The target is a RES domain-containing protein from Spirosoma.

Target sequence: MIDVFRITTGPYANDLSGTGAKLVGGRWNRPGISVLYTSSSRALATLEVLVHAPIFAVPKDYFVLTIRLPEDSMQTVPADHLPDGWDATQPPESIKDITEEWIREGRFLVLKVPSAIVLHEYNYLVNPAHPRALEVYTLDKQPYRFDPRLMR

Starting minibinder sequence: SGESLEDLLKRFEEVIKITEDFKILFELEELPNGDYQARLFFIIPGDFFLIDEKVVNRKQAIRFIKWARKQKKKHEKGEEIDLDMESFL

Co-folded model of the target and the binder:
């Protein structure tokens, strides 16, 4: 078992469905594909949000979740297997094909991907439709506030 | 346009694209009891964050729709937008 981390807001703190990624798409998935994005550390989870969020506004209730994953159903994507520009702001669409194949095959619960934000760190994508998704659970939920010095 | 006020009160969404990677979503949803849930989200790649929500009556729901559309117009003009949900009450 490993622990991974996710920042969310209060009403959705118990939602591990990947609905956010399904609705809006992300770096690794097109809209319409349910994927739960998690990070290897609270610090990485913070940076993954802040690289996109401009300064402001009215955070209400953020939480940091500690989520526990099984380690025996994980596929790793090595950075050297990714196309040039995979870590750019606008990556090749082909990296999303990696995620869609992982989902379509349905073999592994988790896809471990390199962070485009912090070299040699990893994000963990969870397939909420996988048969073993019920083994994924929130171990801890703590109030979280972005330090104002990070949002200058 | 084909959208009546009653259609909007059943379900309303307004999106403001701040950057390619950051959007603001205003959402109104009719509740079973005849009230309305107004919500404000921030959207980033792969995720969304509920920033604020309030249960409101029909009159306030109409003001929410107008307020959200006003913020979109302000953004289109390069003006600073107001995301404080107390503003439409």
């Amino acid at each position: 078992m490993i622990d991974v981390f996710r920042i969310t807001t209060g009403p959705y703190a118990n939602d591990l469905s990947g609905t956010g990624a399904k609705l809006v798409g992300g770096r690794w998935n097109r809209p319409g594909i349910s994927v739960l994005y998690t990070s290897s550390s609270r610090a990485l989870a913070t940076l993954e949000v802040l690289v996109h969020a401009p300064i402001f506004a009215v955070p209400k209730d953020y939480f940091v979740l500690t989520i526990r994953l099984p380690e025996d159903s994980m596929q790793t994507v090595p950075a050297d297997h990714l196309p040039d520009g995979w870590d750019a702001t606008q990556p090749p669409e082909s990296i999303k094909d990696i995620t869609e194949e992982w989902i379509r095959e349905g073999r592994f619960l988790v896809l471990k991907v390199p962070s485009a934000i912090v070299l040699h760190e990893y994000n963990y994508l969870v397939n909420p439709a996988h048969p073993r998704a019920l083994e994924v659970y929130t171990l801890d939920k703590q109030p979280y506030r972005f330090d104002p010095r990070l949002m200058r | 346009s084909g959208e009546s006020l009653e259609d909007l009160l059943k379900r309303f969404e307004e999106v403001i694209k701040i950057t390619e990677d950051f959007k603001i979503l205003f959402e109104l949803e009719e509740l079973p009891n005849g009230d309305y849930q107004a919500r404000l989200f921030f959207i980033i790649p792969g995720d969304f964050f509920l920033i604020d929500e309030k249960v409101v009556n029909r009159k306030q729901a109409i003001r929410f729709i107008k307020w959200a559309r006003k913020q979109k117009k302000k953004h289109e003009k390069g003006e600073e937008i107001d995301l404080d949900m107390e503003s439409f009450l």

All structures and outcomes described here were computed, and remain predictions untested by experiment.

The first mutant carried F49T, in the binder's fourth strand, where the phenylalanine lay against target I7, T8, T9, V49 and Y62. It was predicted to be a far weaker binder than the starting design. No reliable placement on the target emerged, perhaps because a short, branched threonine could not fill the space left by the ring.

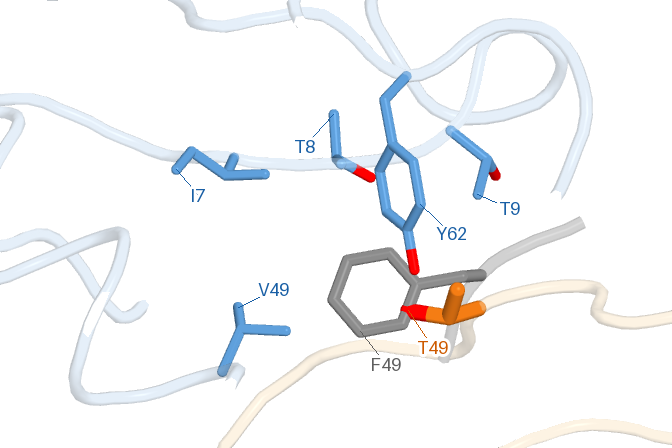
F49T beside target I7, T8, T9, V49 and Y62, with the old side chain gray, the new one orange and target residues blue. The close-ups each come from a single predicted structure, whose polar contacts are dashed; the text counts only contacts that most of the models share.

D47N, in the same strand, neutralized an aspartate that formed a salt bridge with target R6. The modelled interaction was essentially undisturbed, and the starting design was retained. Asparagine hydrogen-bonded to R6 instead, suggesting that a neutral polar group could stand in for the charge.

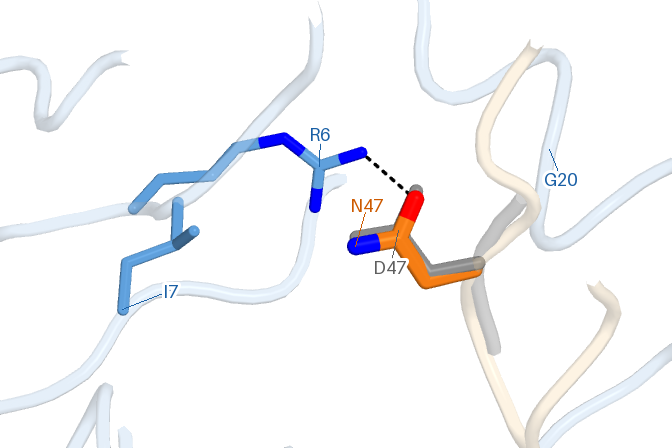
D47N near target R6, I7 and G20.

F49H put a smaller, more polar ring where phenylalanine met target I7, T8, T9, V49 and Y62. With it, the binder was expected to hold on much as before, and the change was not kept. Histidine touched target T9, V49 and Y62 and hydrogen-bonded to Y62. Its flat ring probably preserved packing that threonine could not.

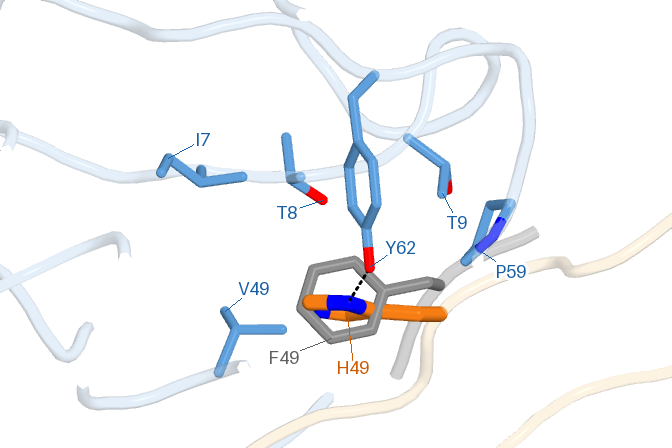
F49H among target I7, T8, T9, V49 and Y62.

The next mutant paired P45F with F48P. The binder's loop proline had touched target G26 and H52, and its fourth-strand phenylalanine target Y12 and G20. This variant was a stronger binder in the prediction and became the best design so far. The binder shifted: F45 settled against target Y37, E48 and N123, while P48 touched target Y12 and made a backbone hydrogen bond to T8. Binder V15, T19 and E20 also gained contacts, though some to target H52 were lost. The new aromatic packing may have favored this arrangement, but neither change was tested alone.

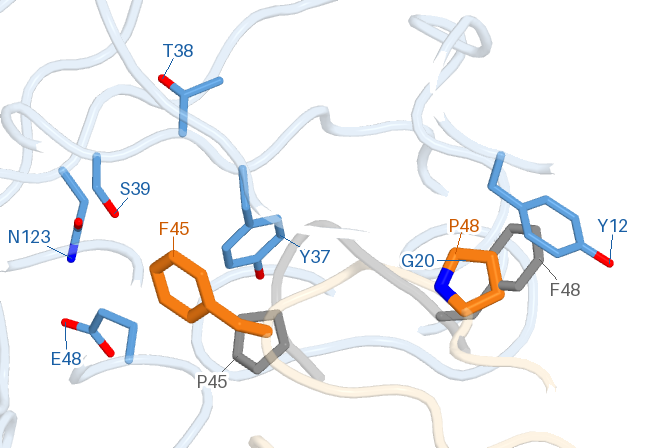
P45F and F48P near target Y12, Y37, E48 and N123, with the old binder laid onto the new pose.

On that background, I44F enlarged a third-strand residue resting against target V49 and A53. The change severely undermined the predicted interaction and was dropped. Phenylalanine kept both neighbors and reached target H52, but binder P48 lost its hydrogen bond to target T8, and binder F22 and F49 lost some packing. The extra bulk plausibly unsettled the surrounding interface.

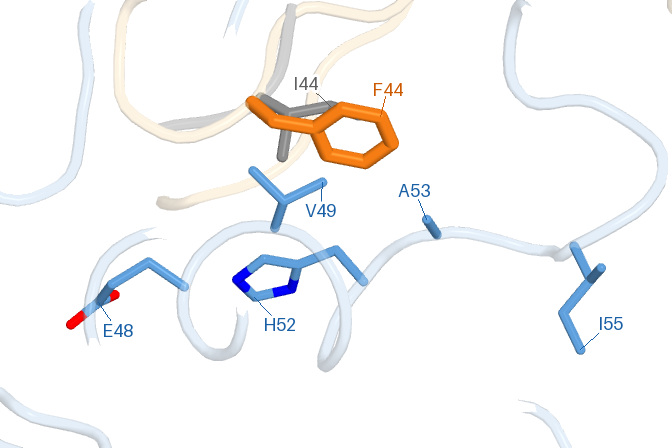
I44F beside target V49, H52 and A53.

D21Q, F22Y and G46S came together. Binder D21, in a loop, had touched target H52 and formed a salt bridge with R27; second-strand F22 lay on target H52, A53 and P54; and loop residue G46 shared a backbone hydrogen bond with target A21. The mutant was expected to bind less avidly and was set aside. Q21 traded the salt bridge for a hydrogen bond to the target R27 backbone, Y22 lost target P54, and S46 kept its bond while touching target A21 and Y37. Losing the charge pair may have mattered, though the causes could not be separated.

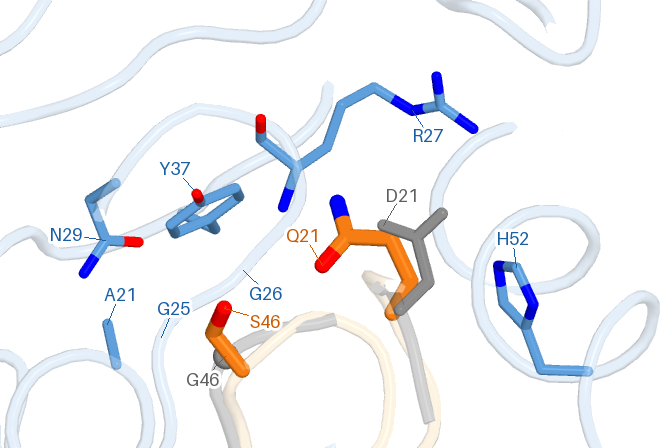
D21Q and G46S near target A21, R27, Y37 and H52.

E20D shortened a binder loop residue that touched target R27 and P91, bonded to the R27 backbone, and formed a salt bridge with K96 close to the like-charged E93. The variant was computed to be about equally effective and was not adopted. Aspartate kept everything but the packing against R27, so the extra length seemed dispensable.

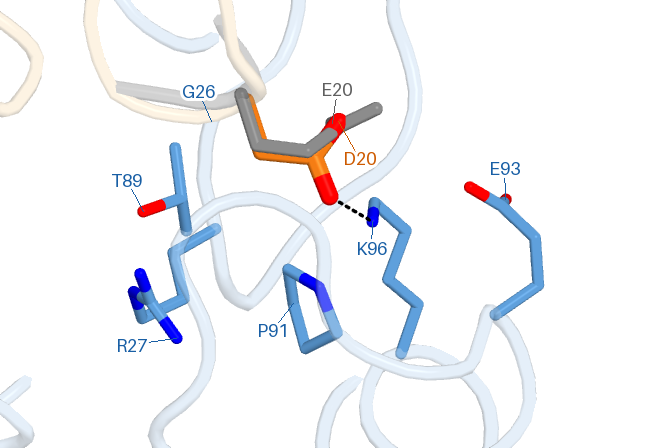
E20D among target R27, P91, E93 and K96.

Another mutant combined R11Y, N33S and F41N. Binder R11, in the first strand, and N33, in a loop, had no lasting target contact, whereas third-strand F41 leaned on target Y12. Together the changes reinforced the modelled interaction, and all were carried forward. N41 both touched and hydrogen-bonded to target Y12, and binder L50 regained contact with that tyrosine and a backbone hydrogen bond to target T9. Binder Y11 and S33 still made no steady contact. An amide suits tyrosine's polar character, making F41N a plausible contributor, but no mutant isolated it.

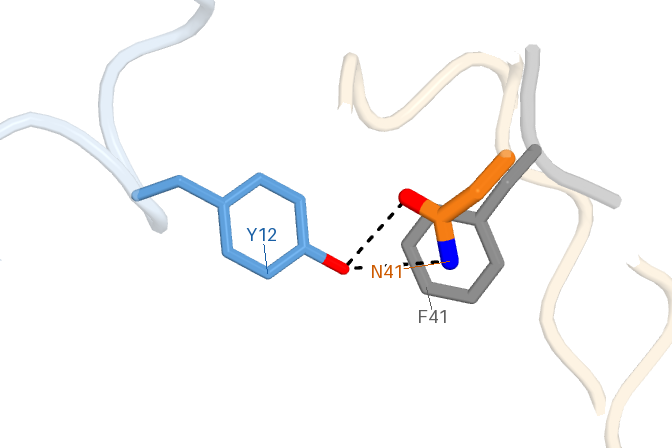
F41N beside target Y12.

K73R exchanged positive residues in the binder's second helix, where lysine had no regular partner on the target. The binder was predicted to attach about as avidly as before, and lysine stayed. Arginine found no partner either, which probably explains the indifference.

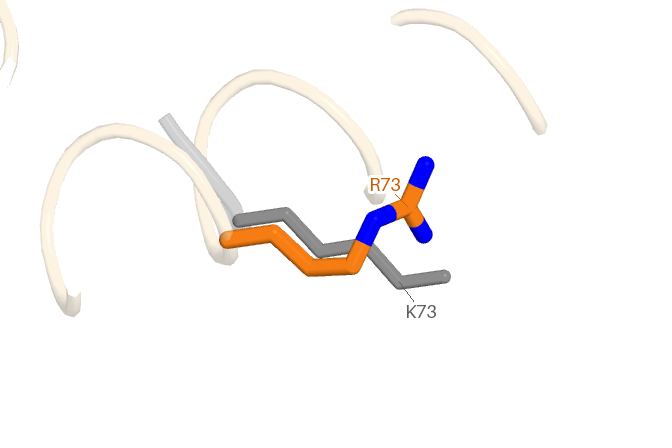
K73R, with no target residue close enough to draw.

F22Y, now alone, added a hydroxyl to the ring lying on target H52, A53 and P54. As a variant of the best design so far, it was modelled as a similarly effective binder and was not kept. Tyrosine met the same residues, suggesting that the shared ring did the work.

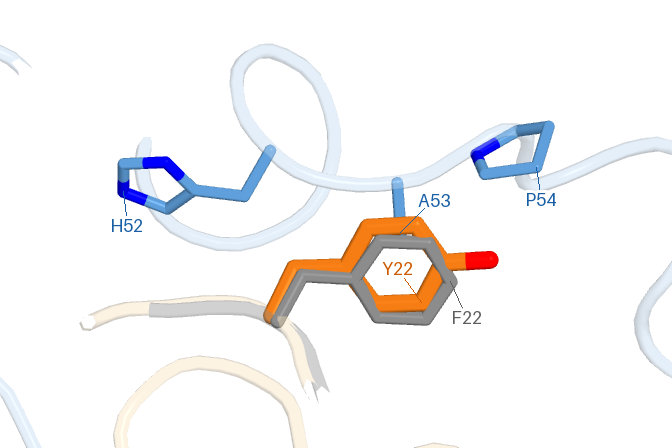
F22Y against target H52, A53 and P54.

F22Y was then joined by L50A. Binder F22 still lay on target H52, A53 and P54, while fourth-strand L50 touched target P11 and Y12 and bonded through its backbone to T9. The pair greatly undermined the computed interaction and was rejected. Alanine only grazed target V58, Y22 lost target P54, and binder N41 parted from target Y12. Since F22Y alone was tolerated, the likely cause was removing the leucine, whose bulk may have steadied the patch around Y12.

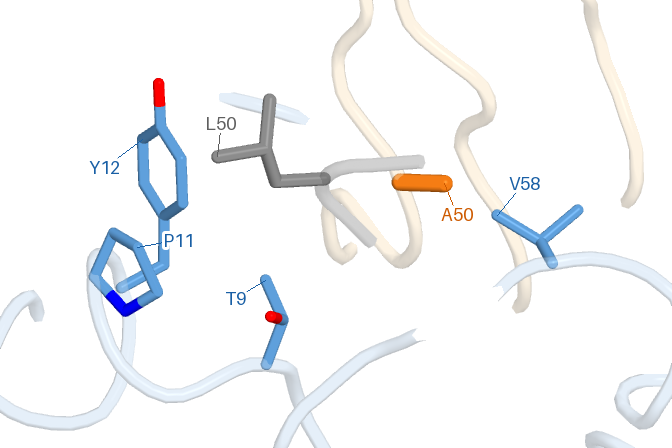
L50A near target T9, P11, Y12 and V58.

G46W and D47Q replaced the glycine bonded to the target A21 backbone and the aspartate paired with target R6. With them, the binder was expected to bind far less avidly, and neither was retained. The mutant had no dependable bound arrangement, so contacts could not explain the result. Tryptophan may have crowded the loop, although glutamine could also have contributed.

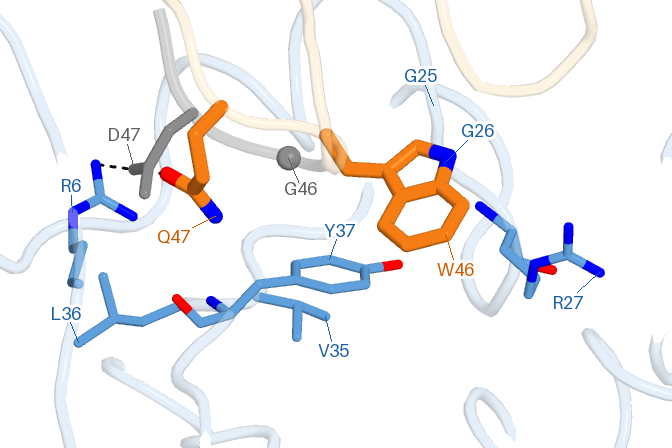
G46W and D47Q near target R6, G25, G26, R27 and Y37.

D47N was tried again on the best design so far, where aspartate still formed its salt bridge with target R6. The variant was predicted to be a stronger binder and was carried forward. Asparagine hydrogen-bonded to R6 and also to the target Y37 backbone. Unlike a charged aspartate, an amide can donate hydrogen bonds as well as accept them. The binder's earlier shift may have brought Y37 within reach, which would explain why the same change had made little difference before.

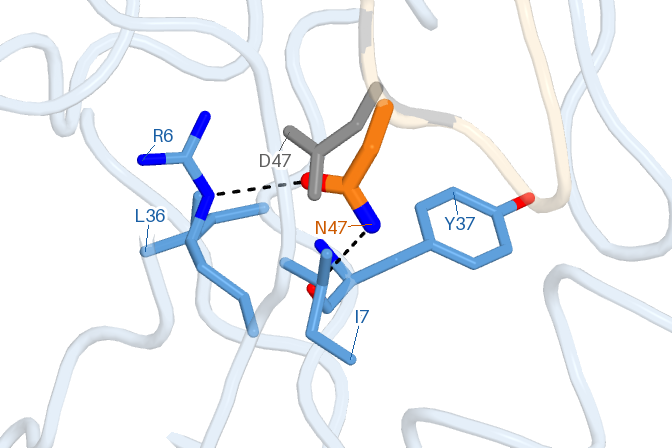
D47N beside target R6, I7, L36 and Y37.

T19V and N47S altered a first-strand threonine touching target T89 and the asparagine linking target R6 and Y37. The predicted interaction was undermined, and both changes were discarded. Valine still touched T89, while serine kept R6 but bonded to the backbone of target I7 in place of Y37. Serine may have been too short to preserve the link, though a cost from valine was not excluded.

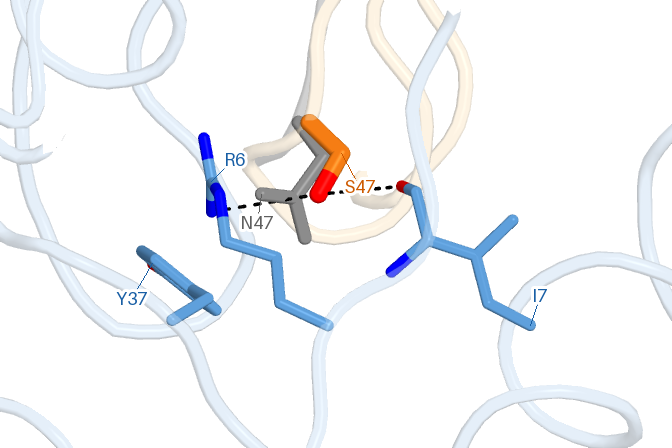
N47S near target R6, I7 and Y37.

F45H and P48L replaced the ring against target Y37, E48 and N123 and the proline contacting target T8 and Y12. The binder was expected to hold the target much as before, so the best design so far stood. Histidine kept the ring's neighbors, and leucine kept the proline's contacts while adding target T19 and G20. Both positions appeared to allow some latitude, unless opposing effects cancelled.

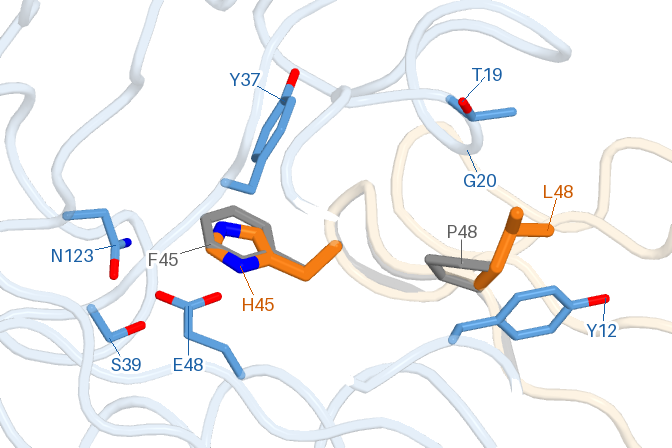
F45H and P48L among target Y12, T19, G20, Y37, E48 and N123.

F49K and I51N both fell in the fourth strand. Binder F49 nestled among target I7, T8, T9, V49, I55 and Y62, while binder I51 touched target V58 and made a backbone hydrogen bond to K60. This variant was modelled as a much weaker binder and was dropped. Lysine bonded to the target I7 backbone but lost V49 and I55, and asparagine had no steady contact. Polar replacements probably suited these hydrophobic neighbors poorly, though each change's share was unknown.

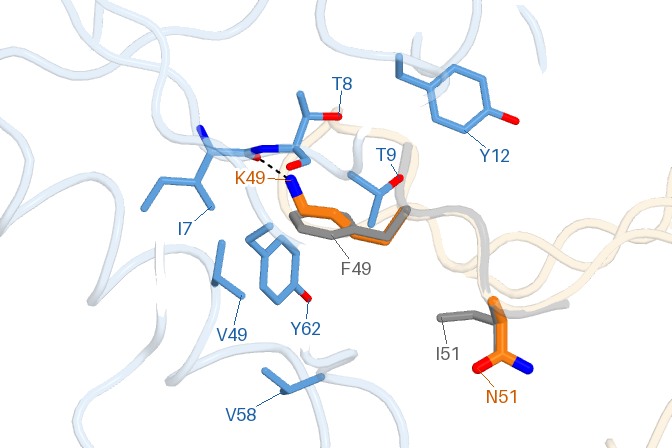
F49K and I51N near target I7, T8, T9, V49, V58 and Y62.

F22L, N41H and I44R changed the binder's ring on target H52, A53 and P54, its amide at target Y12, and its isoleucine against target V49, A53 and I55. They sharply undermined the predicted interaction and were not kept. Histidine preserved the Y12 contacts, but leucine retained only H52 and arginine only V49. Reduced packing and a charge on a nonpolar patch were plausible causes, neither tested separately.

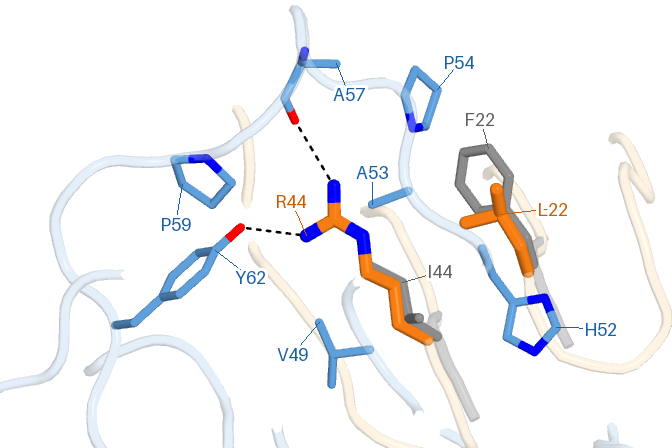
I44R and F22L near target V49, H52, A53 and P54.

The best design overall carried R11Y, N33S, F41N, P45F, D47N and F48P. It was predicted to bind far better than the start, with a confidently modelled interface.

Final sequence: SGESLEDLLKYFEEVIKITEDFKILFELEELPSGDYQARLNFIIFGNPFLIDEKVVNRKQAIRFIKWARKQKKKHEKGEEIDLDMESFL

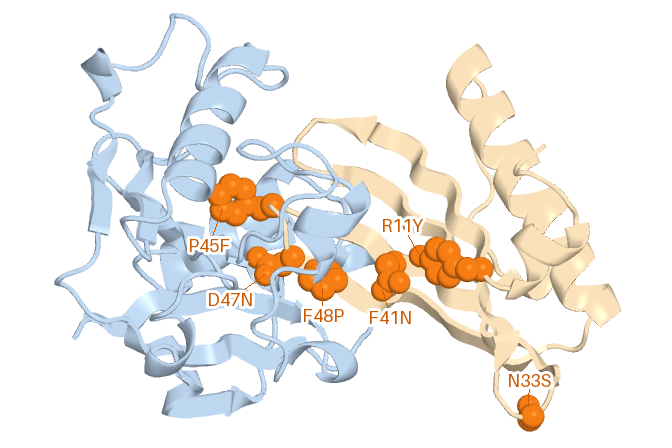
The final complex, with the target pale blue, the binder pale orange and side chains that differ from the start as orange spheres.

The predictions favor a binder that lays hydrophobic side chains along this target and flanks them with well-placed polar groups. In the binder's fourth strand, they favor a ring at 49 against target T9, V49 and Y62, leucine at 50 against target P11 and Y12, and asparagine at 47 linking target R6 and Y37. Nearby, they favor isoleucine at binder position 44 and phenylalanine or tyrosine at 22, covering target V49 and the stretch from H52 to I55. Combined changes give more tentative support to a ring at binder position 45 facing target Y37, proline or leucine at 48, asparagine at 41, isoleucine at 51, and an acid at 21 paired with target R27. The predictions argue against small side chains at binder positions 49 and 50 and extra bulk at 44, and, less certainly, against positive charge at 44 or 49 and replacing the glycine at 46.